Designing a nanobody against KhpA

How does a binder grip a surface crowded with carboxylates, yet interrupted by arginines and hydrophobic side chains? Charged groups give up water reluctantly, so each one buried needs a suitable partner. This is the problem posed by our target, the RNA-binding protein KhpA from Actinomycetota.

Target sequence: MSDAQTANATLAPTASSVLTHIVKSIVDTPDAVKIESIEDEGKIILEVRVAEGDLGRVIGRRGRTAQSIRAVVRAAASRDNAEVDVDFLDD

Starting nanobody, our first lead: QLQLVESGGGLVQAGGSMRLSCAASGSYFRGRMGWHRQAPGKQRELVAAISRRRTTYDDSVKGRFTISRDNTKNTVYLQMNSLKVEDTAVYYCARIHPDPGYPNYWGQGTQVTVSS

Here is the predicted structure of the unmutated complex.
């Protein structure tokens, strides 16, 4: 199995747009937000990278913020006819 | 789903060297990866971790162990030099997710035994 495809945000466009908007609204450095989509086993993974100091903001205490973001983004993905997941990366 | 398989362990004399490999398979291999070890009767402890921009090491292995990553082969390595008897343990490759709502992934482990 090859690595995940290099992706534009077009695999799940509604989900990606909603995710981008939410994350940029939360972080201290919106211009550092990068979201890429890849396909993995029939699911679209929305990879989120933020500035180093912003990761805790998007994950939140006990992961509660990340859970809420995923719920909203998954609901938006119905418009894309896609199963999505959101992965906040610790680069 | 991410699967991790360790290899390269075995028996080595003190002062010797050994390289462990962790092959990641499945369609997804991103983020911070680490090597942990568990000696008999002890808790599993982090040995080394690598992300795109950083490496970290337990103090007991600094200067002797080097973690590295080859994304074209989906493989993480642990080069172990100047091995000591106290390095004897089962070594596990892991993906420990920063989001506690996400699963962590562990390999099944590879035994490293350092004899005097």
């Amino acid at each position: 199995m090859s690595d995940a495809q290099t992706a534009n945000a077009t695999l799940a466009p509604t989900a990606s747009s909603v995710l981008t908007h939410i994350v940029k609204s939360i972080v201290d450095t919106p211009d550092a937000v990068k979201i890429e989509s890849i396909e993995d086993e029939g699911k679209i993974i929305l990879e989120v990278r933020v500035a180093e100091g912003d990761l805790g903001r998007v994950i939140g205490r006990r992961g509660r913020t990340a859970q809420s973001i995923r719920a909203v983004v998954r609901a938006a993905a119905s418009r894309d006819n896609a199963e999505v997941d959101v992965d906040f990366l610790d680069d | 789903q991410l699967q991790l398989v360790e290899s390269g362990g075995g028996l080595v004399q003190a002062g010797g060297s050994m390289r462990l490999s962790c092959a990641a398979s499945g369609s997804y291999f991103r983020g911070r990866m680490g090597w942990h070890r568990q000696a008999p009767g002890k808790q599993r402890e982090l040995v080394a971790a690598i992300s795109r921009r950083r490496t970290t090491y337990d103090d007991s292995v600094k200067g002797r162990f080097t973690i590295s990553r080859d994304n074209t082969k989906n493989t993480v390595y642990l080069q172990m030099n100047s091995l000591k008897v106290e390095d004897t343990a089962v070594y596990y490759c892991a993906r420990i997710h920063p989001d506690p709502g996400y699963p962590n992934y562990w390999g099944q482990g590879t035994q490293v035994t350092v004899s005097s």

Numbering is sequential along each chain and follows no antibody scheme. Every structure and every change in binding described here is computed, not measured.

1. A colleague suspects that Ser51His + Asp99Val, in CDR2 and CDR3, weakens binding. Would you agree? Result: Yes, predicted binding is far weaker. In the current lead, Ser51 rests against target Asp91, while Asp99 touches target Ile59 and forms a salt bridge with target Arg70. Valine cannot make that bridge, a plausible cost, but the candidate has no reliable pose and either substitution could be responsible.

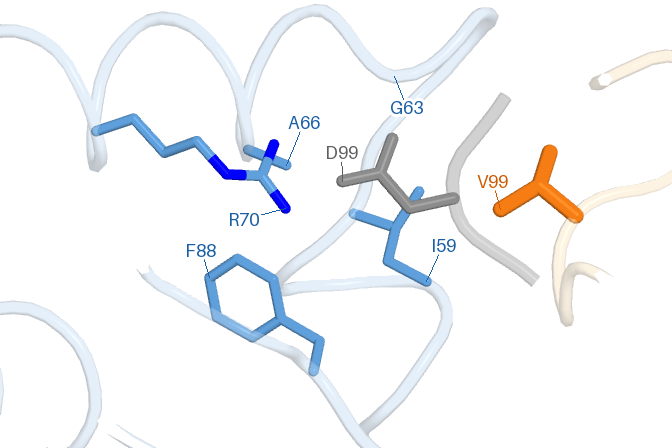
Asp99Val is overlaid on the earlier pose near target Ile59 and Arg70, with the old side chain gray, the new one orange and target residues blue. Each close-up shows one of several predicted models, with close polar atoms joined by dashes; the text counts only contacts that most of the models share.

2. Does Ser27Glu + Arg30Pro, in CDR1, make the binder less effective? Result: Yes, far less in the prediction. Ser27 normally hydrogen-bonds to target Asp40, and Arg30 pairs with target Glu47. No dependable pose emerges, but adding an acid and removing a base probably suits these acidic strands poorly.

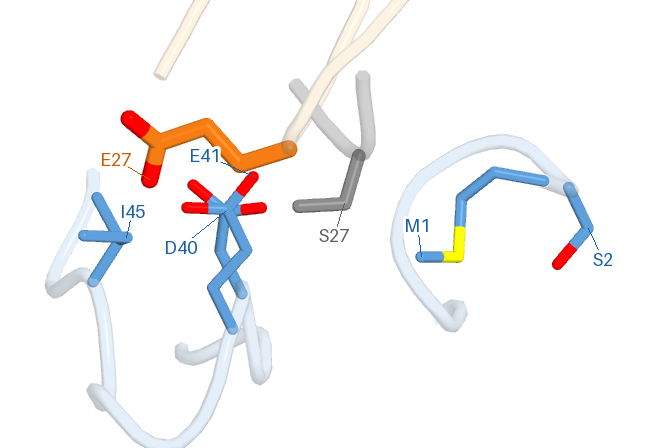
Ser27Glu is overlaid on the earlier pose near target Asp40 and Glu41.

3. Is Pro98Leu + Tyr102Phe, in CDR3, expected to enhance or reduce affinity? Result: It is expected to do neither, so the current lead stays. Leu98 trades target Leu55 and Ile59 for Leu89. Phe102, lacking the hydroxyl, loses hydrogen bonds to target Asp85 and Val86. New bonds from binder Arg32 and Ser51 to target Asp90 may compensate.

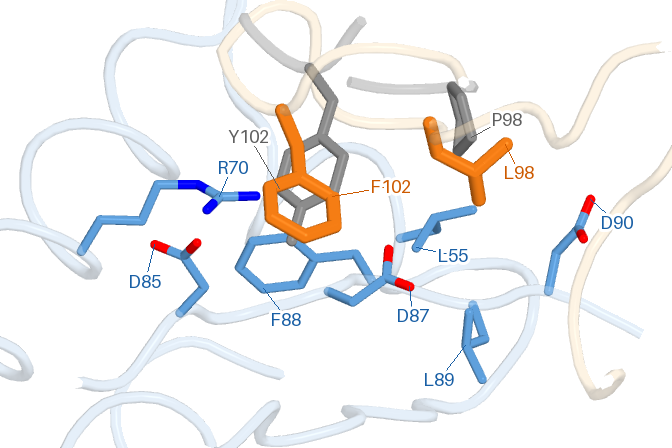
Pro98Leu + Tyr102Phe is shown with target Leu55, Arg70, Asp85 and Leu89.

4. Is Ser27Met + Pro100Ser an upgrade or a downgrade? Result: A large predicted downgrade. Methionine gives up the hydroxyl that bonds to target Asp40, while serine replaces a rigid CDR3 ring lying against target Arg62 and Gly63. Either loss could matter; the candidate cannot be placed with confidence.

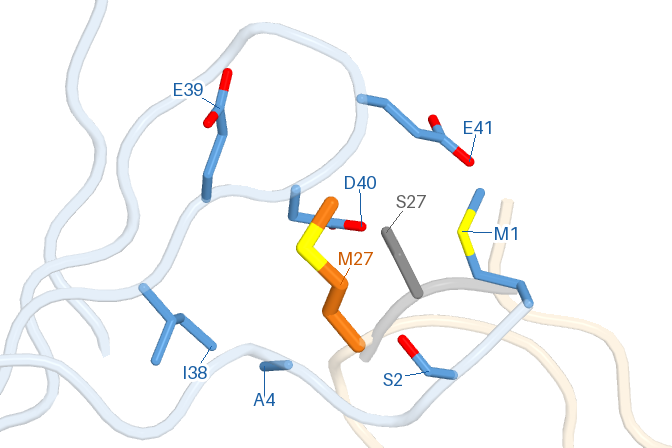
Ser27Met is overlaid on the earlier pose near target Ile38 and Asp40.

5. Will Arg30Glu + His97Leu let the binder engage more strongly? Result: No, far less strongly, as modelled. The substitutions reverse the charge facing target Glu47 and remove the CDR3 side chain that hydrogen-bonds to target Asp87. Repulsion is a reasonable suspect, although the pose is too uncertain to tell.

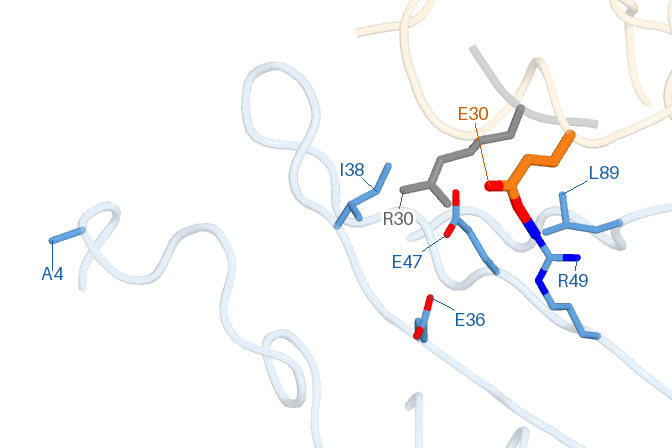
Arg30Glu is shown with target Glu36, Glu47 and Arg49.

6. Is our colleague justified in thinking that Pro98Trp + Tyr102Trp binds more poorly? Result: Yes, computed binding is much poorer. In the current lead, Pro98 nestles against target Leu55 and Ile59, and Tyr102 lies along target Asp85 to Asp87. Two bulky indoles may not fit, but there is no trustworthy pose to inspect.

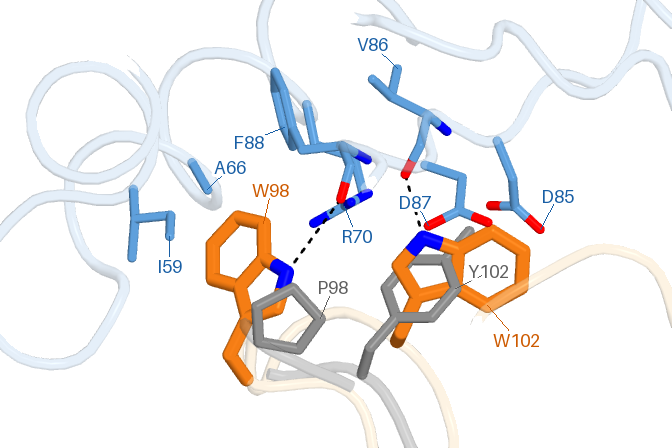
Pro98Trp + Tyr102Trp is shown with target Ile59, Arg70 and Asp87.

7. Does Arg95Ser + Tyr102Arg, in CDR3, render the binder less effective? Result: No, it is predicted to be about equally effective, and is not adopted. Arg95 only grazes the target, so serine probably sacrifices little. Arg102 keeps the hydrogen bond to the target's Val86 backbone and forms a salt bridge with Asp85, perhaps offset by repulsion from target Arg70.

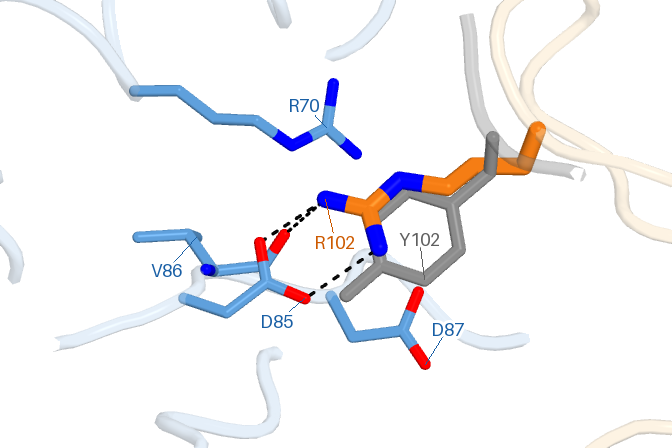
Tyr102Arg is shown with target Arg70, Asp85 and Val86.

8. Should we expect Thr55Ile, in CDR2, to raise or lower affinity? Result: It is expected to raise it, and this candidate becomes the current lead. Neither side chain makes a lasting target contact. Elsewhere, binder Arg32 and Arg53 gain backbone-to-backbone hydrogen bonds with target Asp90 and Asp91, while binder Tyr102 loses its bond to target Asp85. The benefit seems indirect, perhaps through loop shape.

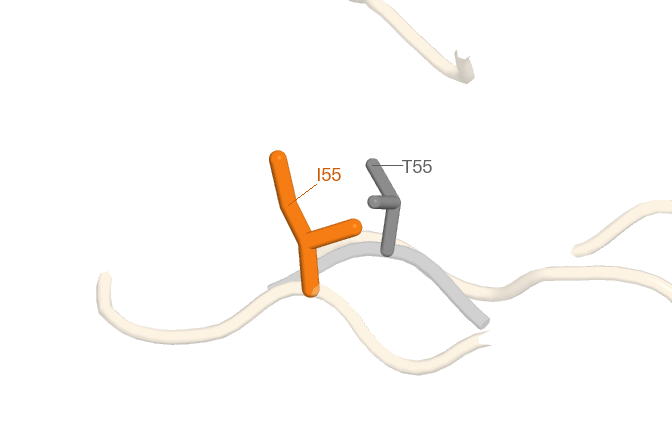
Thr55Ile is shown with no target residue near enough to draw.

9. Is Arg32Lys + Tyr102Phe a step up or down? Result: A step down in predicted binding. Lys32, in CDR1, still contacts target Asp90, but the backbone pairings with target Asp90 and Asp91 are gone. Phe102 leaves target Val86 and Asp87 for Arg70. Even conservative substitutions can apparently shift an interface.

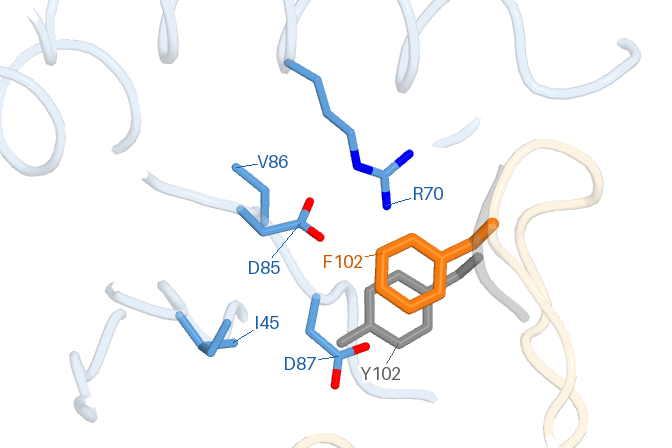
Tyr102Phe is shown with target Arg70, Val86 and Asp87.

10. Will Asp99Ser + Gly101Asp tighten the binder's hold? Result: No, the modelled hold is far weaker. The acid moves from position 99, where it pairs with target Arg70, to a CDR3 position that only brushes that arginine. No convincing pose results, suggesting that a nearby charge is no replacement.

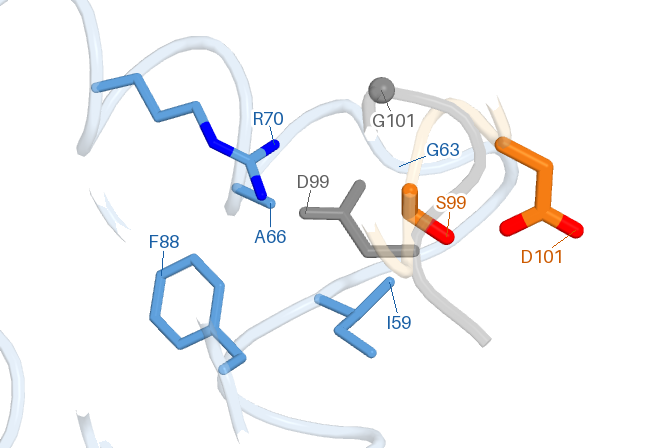
Asp99Ser + Gly101Asp is shown with target Ile59 and Arg70.

11. Our colleague thinks Met33Leu + Ile55Thr binds more poorly than the current lead. What is your opinion? Result: The prediction agrees with our colleague. Neither position, in CDR1 or CDR2, steadily touches the target, yet binder Ser27 and Tyr28 lose hydrogen bonds to target Asp40 and Asp87 as other bonds form. Undoing Thr55Ile plausibly contributes; the effect of Leu33 is not isolated.

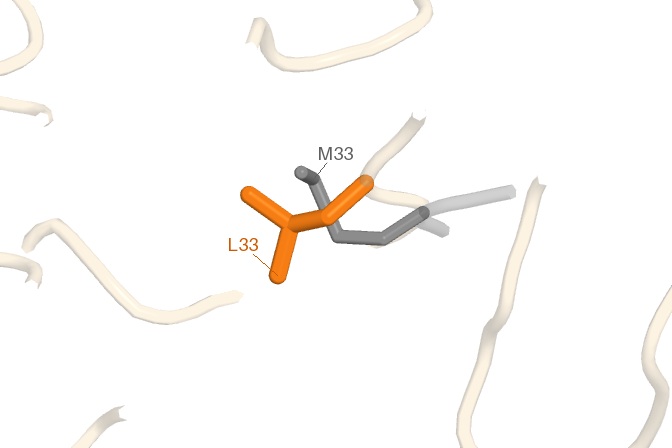
Met33Leu is shown with no target residue near enough to draw.

12. Does His97Trp make binding less effective? Result: Yes, less effective by computation. His97 hydrogen-bonds to target Asp87 and the Phe88 backbone, whereas tryptophan merely leans on Asp87. Binder Tyr28 also loses contacts, so the larger ring may disturb its surroundings.

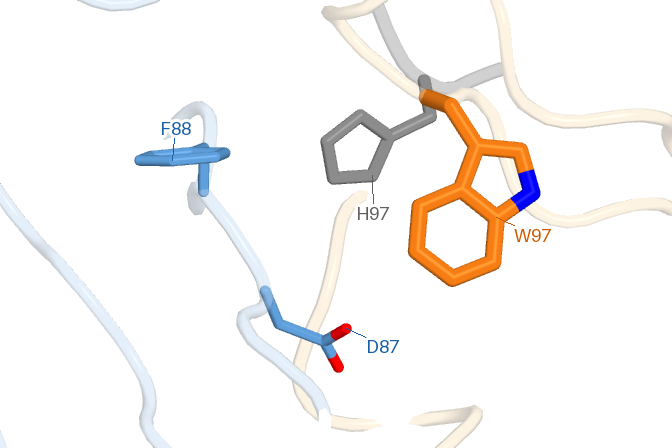
His97Trp is shown with target Asp87 and Phe88.

13. Is Asp99Ser alone expected to be affinity-enhancing or affinity-reducing? Result: It is expected to be sharply reducing. Serine is short and neutral, unable to form a salt bridge with target Arg70, and the binder finds no reliable pose. This isolates position 99 and suggests that its charge matters greatly.

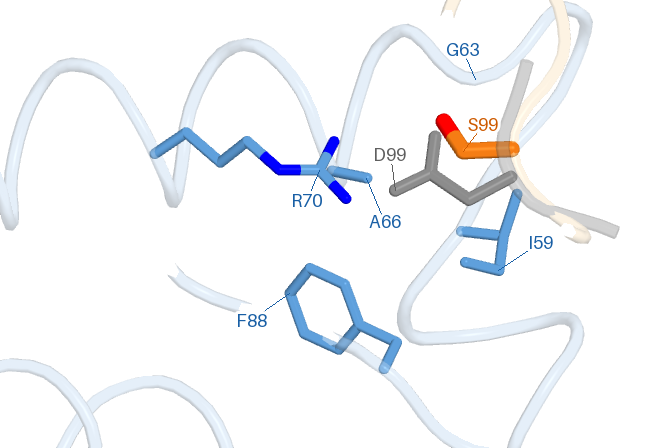
Asp99Ser is shown with target Ile59, Ala66 and Arg70.

14. Is Asp99Glu + Tyr102Pro an upgrade or a downgrade? Result: A predicted downgrade. Glu99 preserves the bridge to target Arg70 and also reaches Ala66. Pro102, however, loses touch with the target, and binder His97 loses its hydrogen bonds. Proline looks the likelier cause, though the pair cannot prove it.

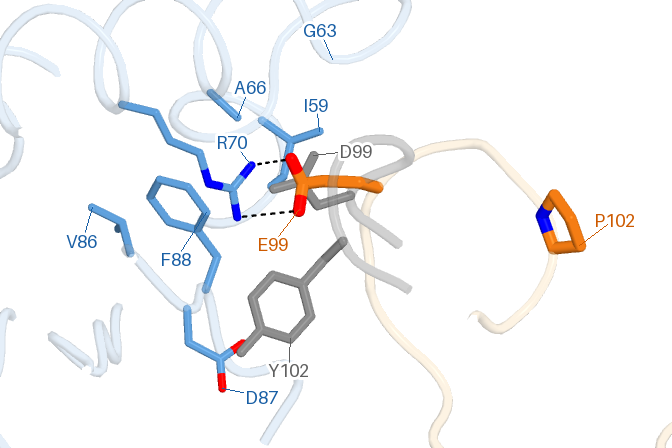
Asp99Glu + Tyr102Pro is shown with target Ala66, Arg70, Val86 and Asp87.

15. Will Ser27Phe + Arg30Tyr engage the target more strongly? Result: No, predicted engagement is far weaker. Position 27 loses its hydrogen bond to target Asp40, and position 30 its salt bridges with target Glu36 and Glu47. Both rings only skim the surface, apparently offering little in return.

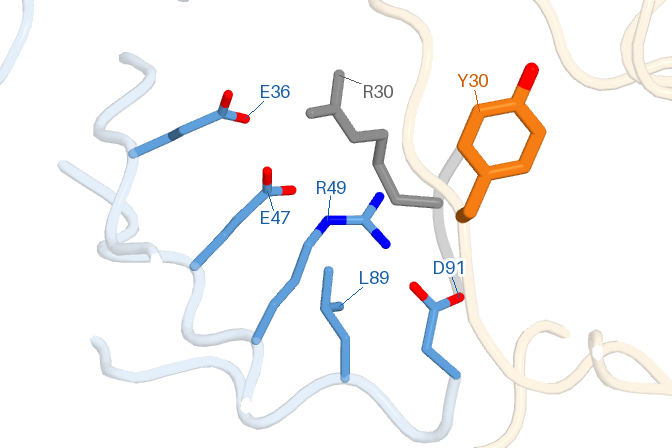
Arg30Tyr is shown with target Glu36, Glu47 and Arg49.

16. Is it true, as our colleague believes, that Arg54His + Tyr102His binds more poorly? Result: No, it is predicted to bind more strongly and becomes the current lead. In CDR2, position 54 exchanges a salt bridge with target Asp90 for a hydrogen bond to target Glu52. His102 hydrogen-bonds to target Arg70 and still touches Asp87, while binder Arg53 gains a bridge to target Glu52. Histidine can donate or accept hydrogen bonds, which may suit these mixed charges, but neither substitution earns separate credit.

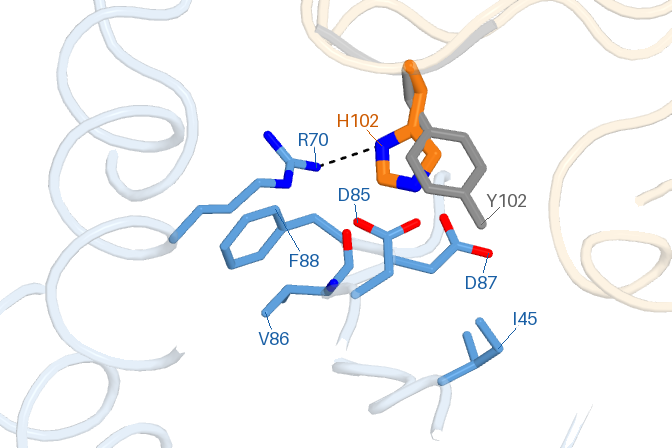
Tyr102His is shown with target Arg70 and Asp87.

17. Does His97Ser + His102Tyr render the binder less effective? Result: No, it is modelled as more effective and becomes the current lead. Ser97 gives up contact with target Phe88, while Tyr102 trades the bond to target Arg70 for packing along Asp85, Val86 and Asp87. Binder Tyr28 and Pro98 regain target Ile38 and Leu55, respectively. A smaller residue 97 may let the loops settle, though it is not tested alone.

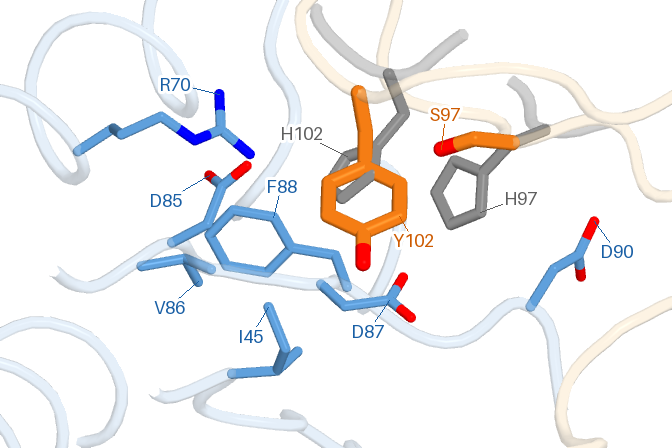
His97Ser + His102Tyr is shown with target Asp85, Val86, Asp87 and Phe88.

18. Is Tyr102Thr expected to enhance or reduce affinity? Result: It is expected to reduce it. Threonine hydrogen-bonds to target Arg70 but abandons the packing along Asp85 to Asp87, and the contacts with target Ile38 and Leu55 slip away. A small polar side chain seems unable to replace the ring's broad surface.

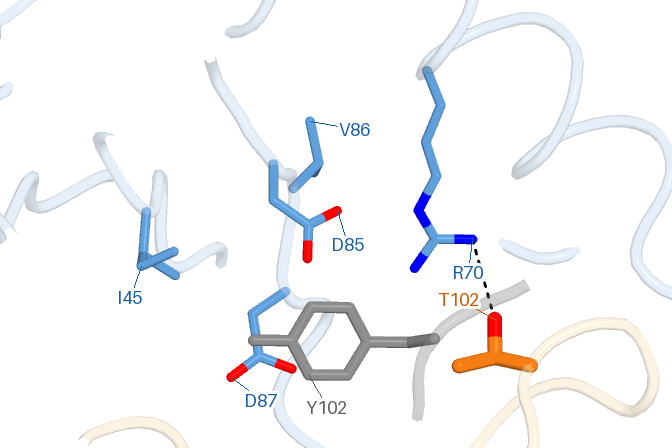
Tyr102Thr is shown with target Arg70, Asp85, Val86 and Asp87.

The best design is candidate 17, carrying Arg54His + Thr55Ile + His97Ser. It is predicted to bind far better than the start, with a confidently modelled interface.

Final sequence: QLQLVESGGGLVQAGGSMRLSCAASGSYFRGRMGWHRQAPGKQRELVAAISRRHITYDDSVKGRFTISRDNTKNTVYLQMNSLKVEDTAVYYCARISPDPGYPNYWGQGTQVTVSS

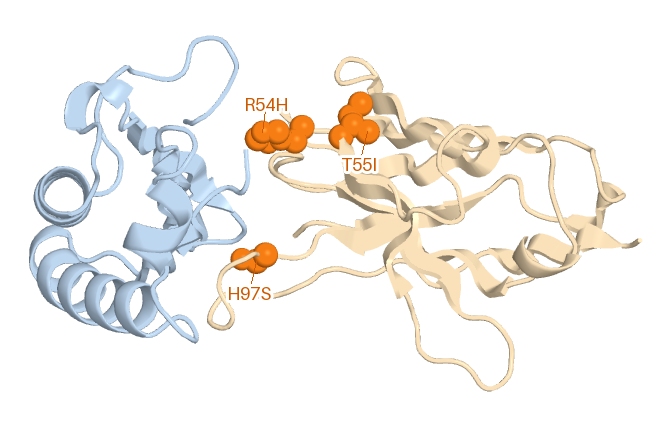
The final complex shows the target in pale blue and the binder in pale orange, with side chains that differ from the start as orange spheres.

What, then, does this target want? The predictions favor an acid at binder position 99, facing target Arg70, and arginines at binder positions 30 and 52, facing target Glu47 and Asp91. The evidence is firmest for Asp99, since Arg30 changes only in pairs and Arg52 is never varied. They also favor backbone pairing from binder Arg32 and Arg53 to target Asp90 and Asp91, a hydrogen-bonding His54, and isoleucine at 55, away from the contact surface.

For packing, the favored binder keeps Tyr28 against target Ile38 and Ile45, compact prolines at 98 and 100, and Tyr102 along the target strand, together with a small residue at 97. The predictions argue against neutralizing position 99, placing tryptophan at 97 or shrinking 102 to threonine. More tentatively, they discourage bulky or acidic residues at 27 and loss of the positive charge at 30.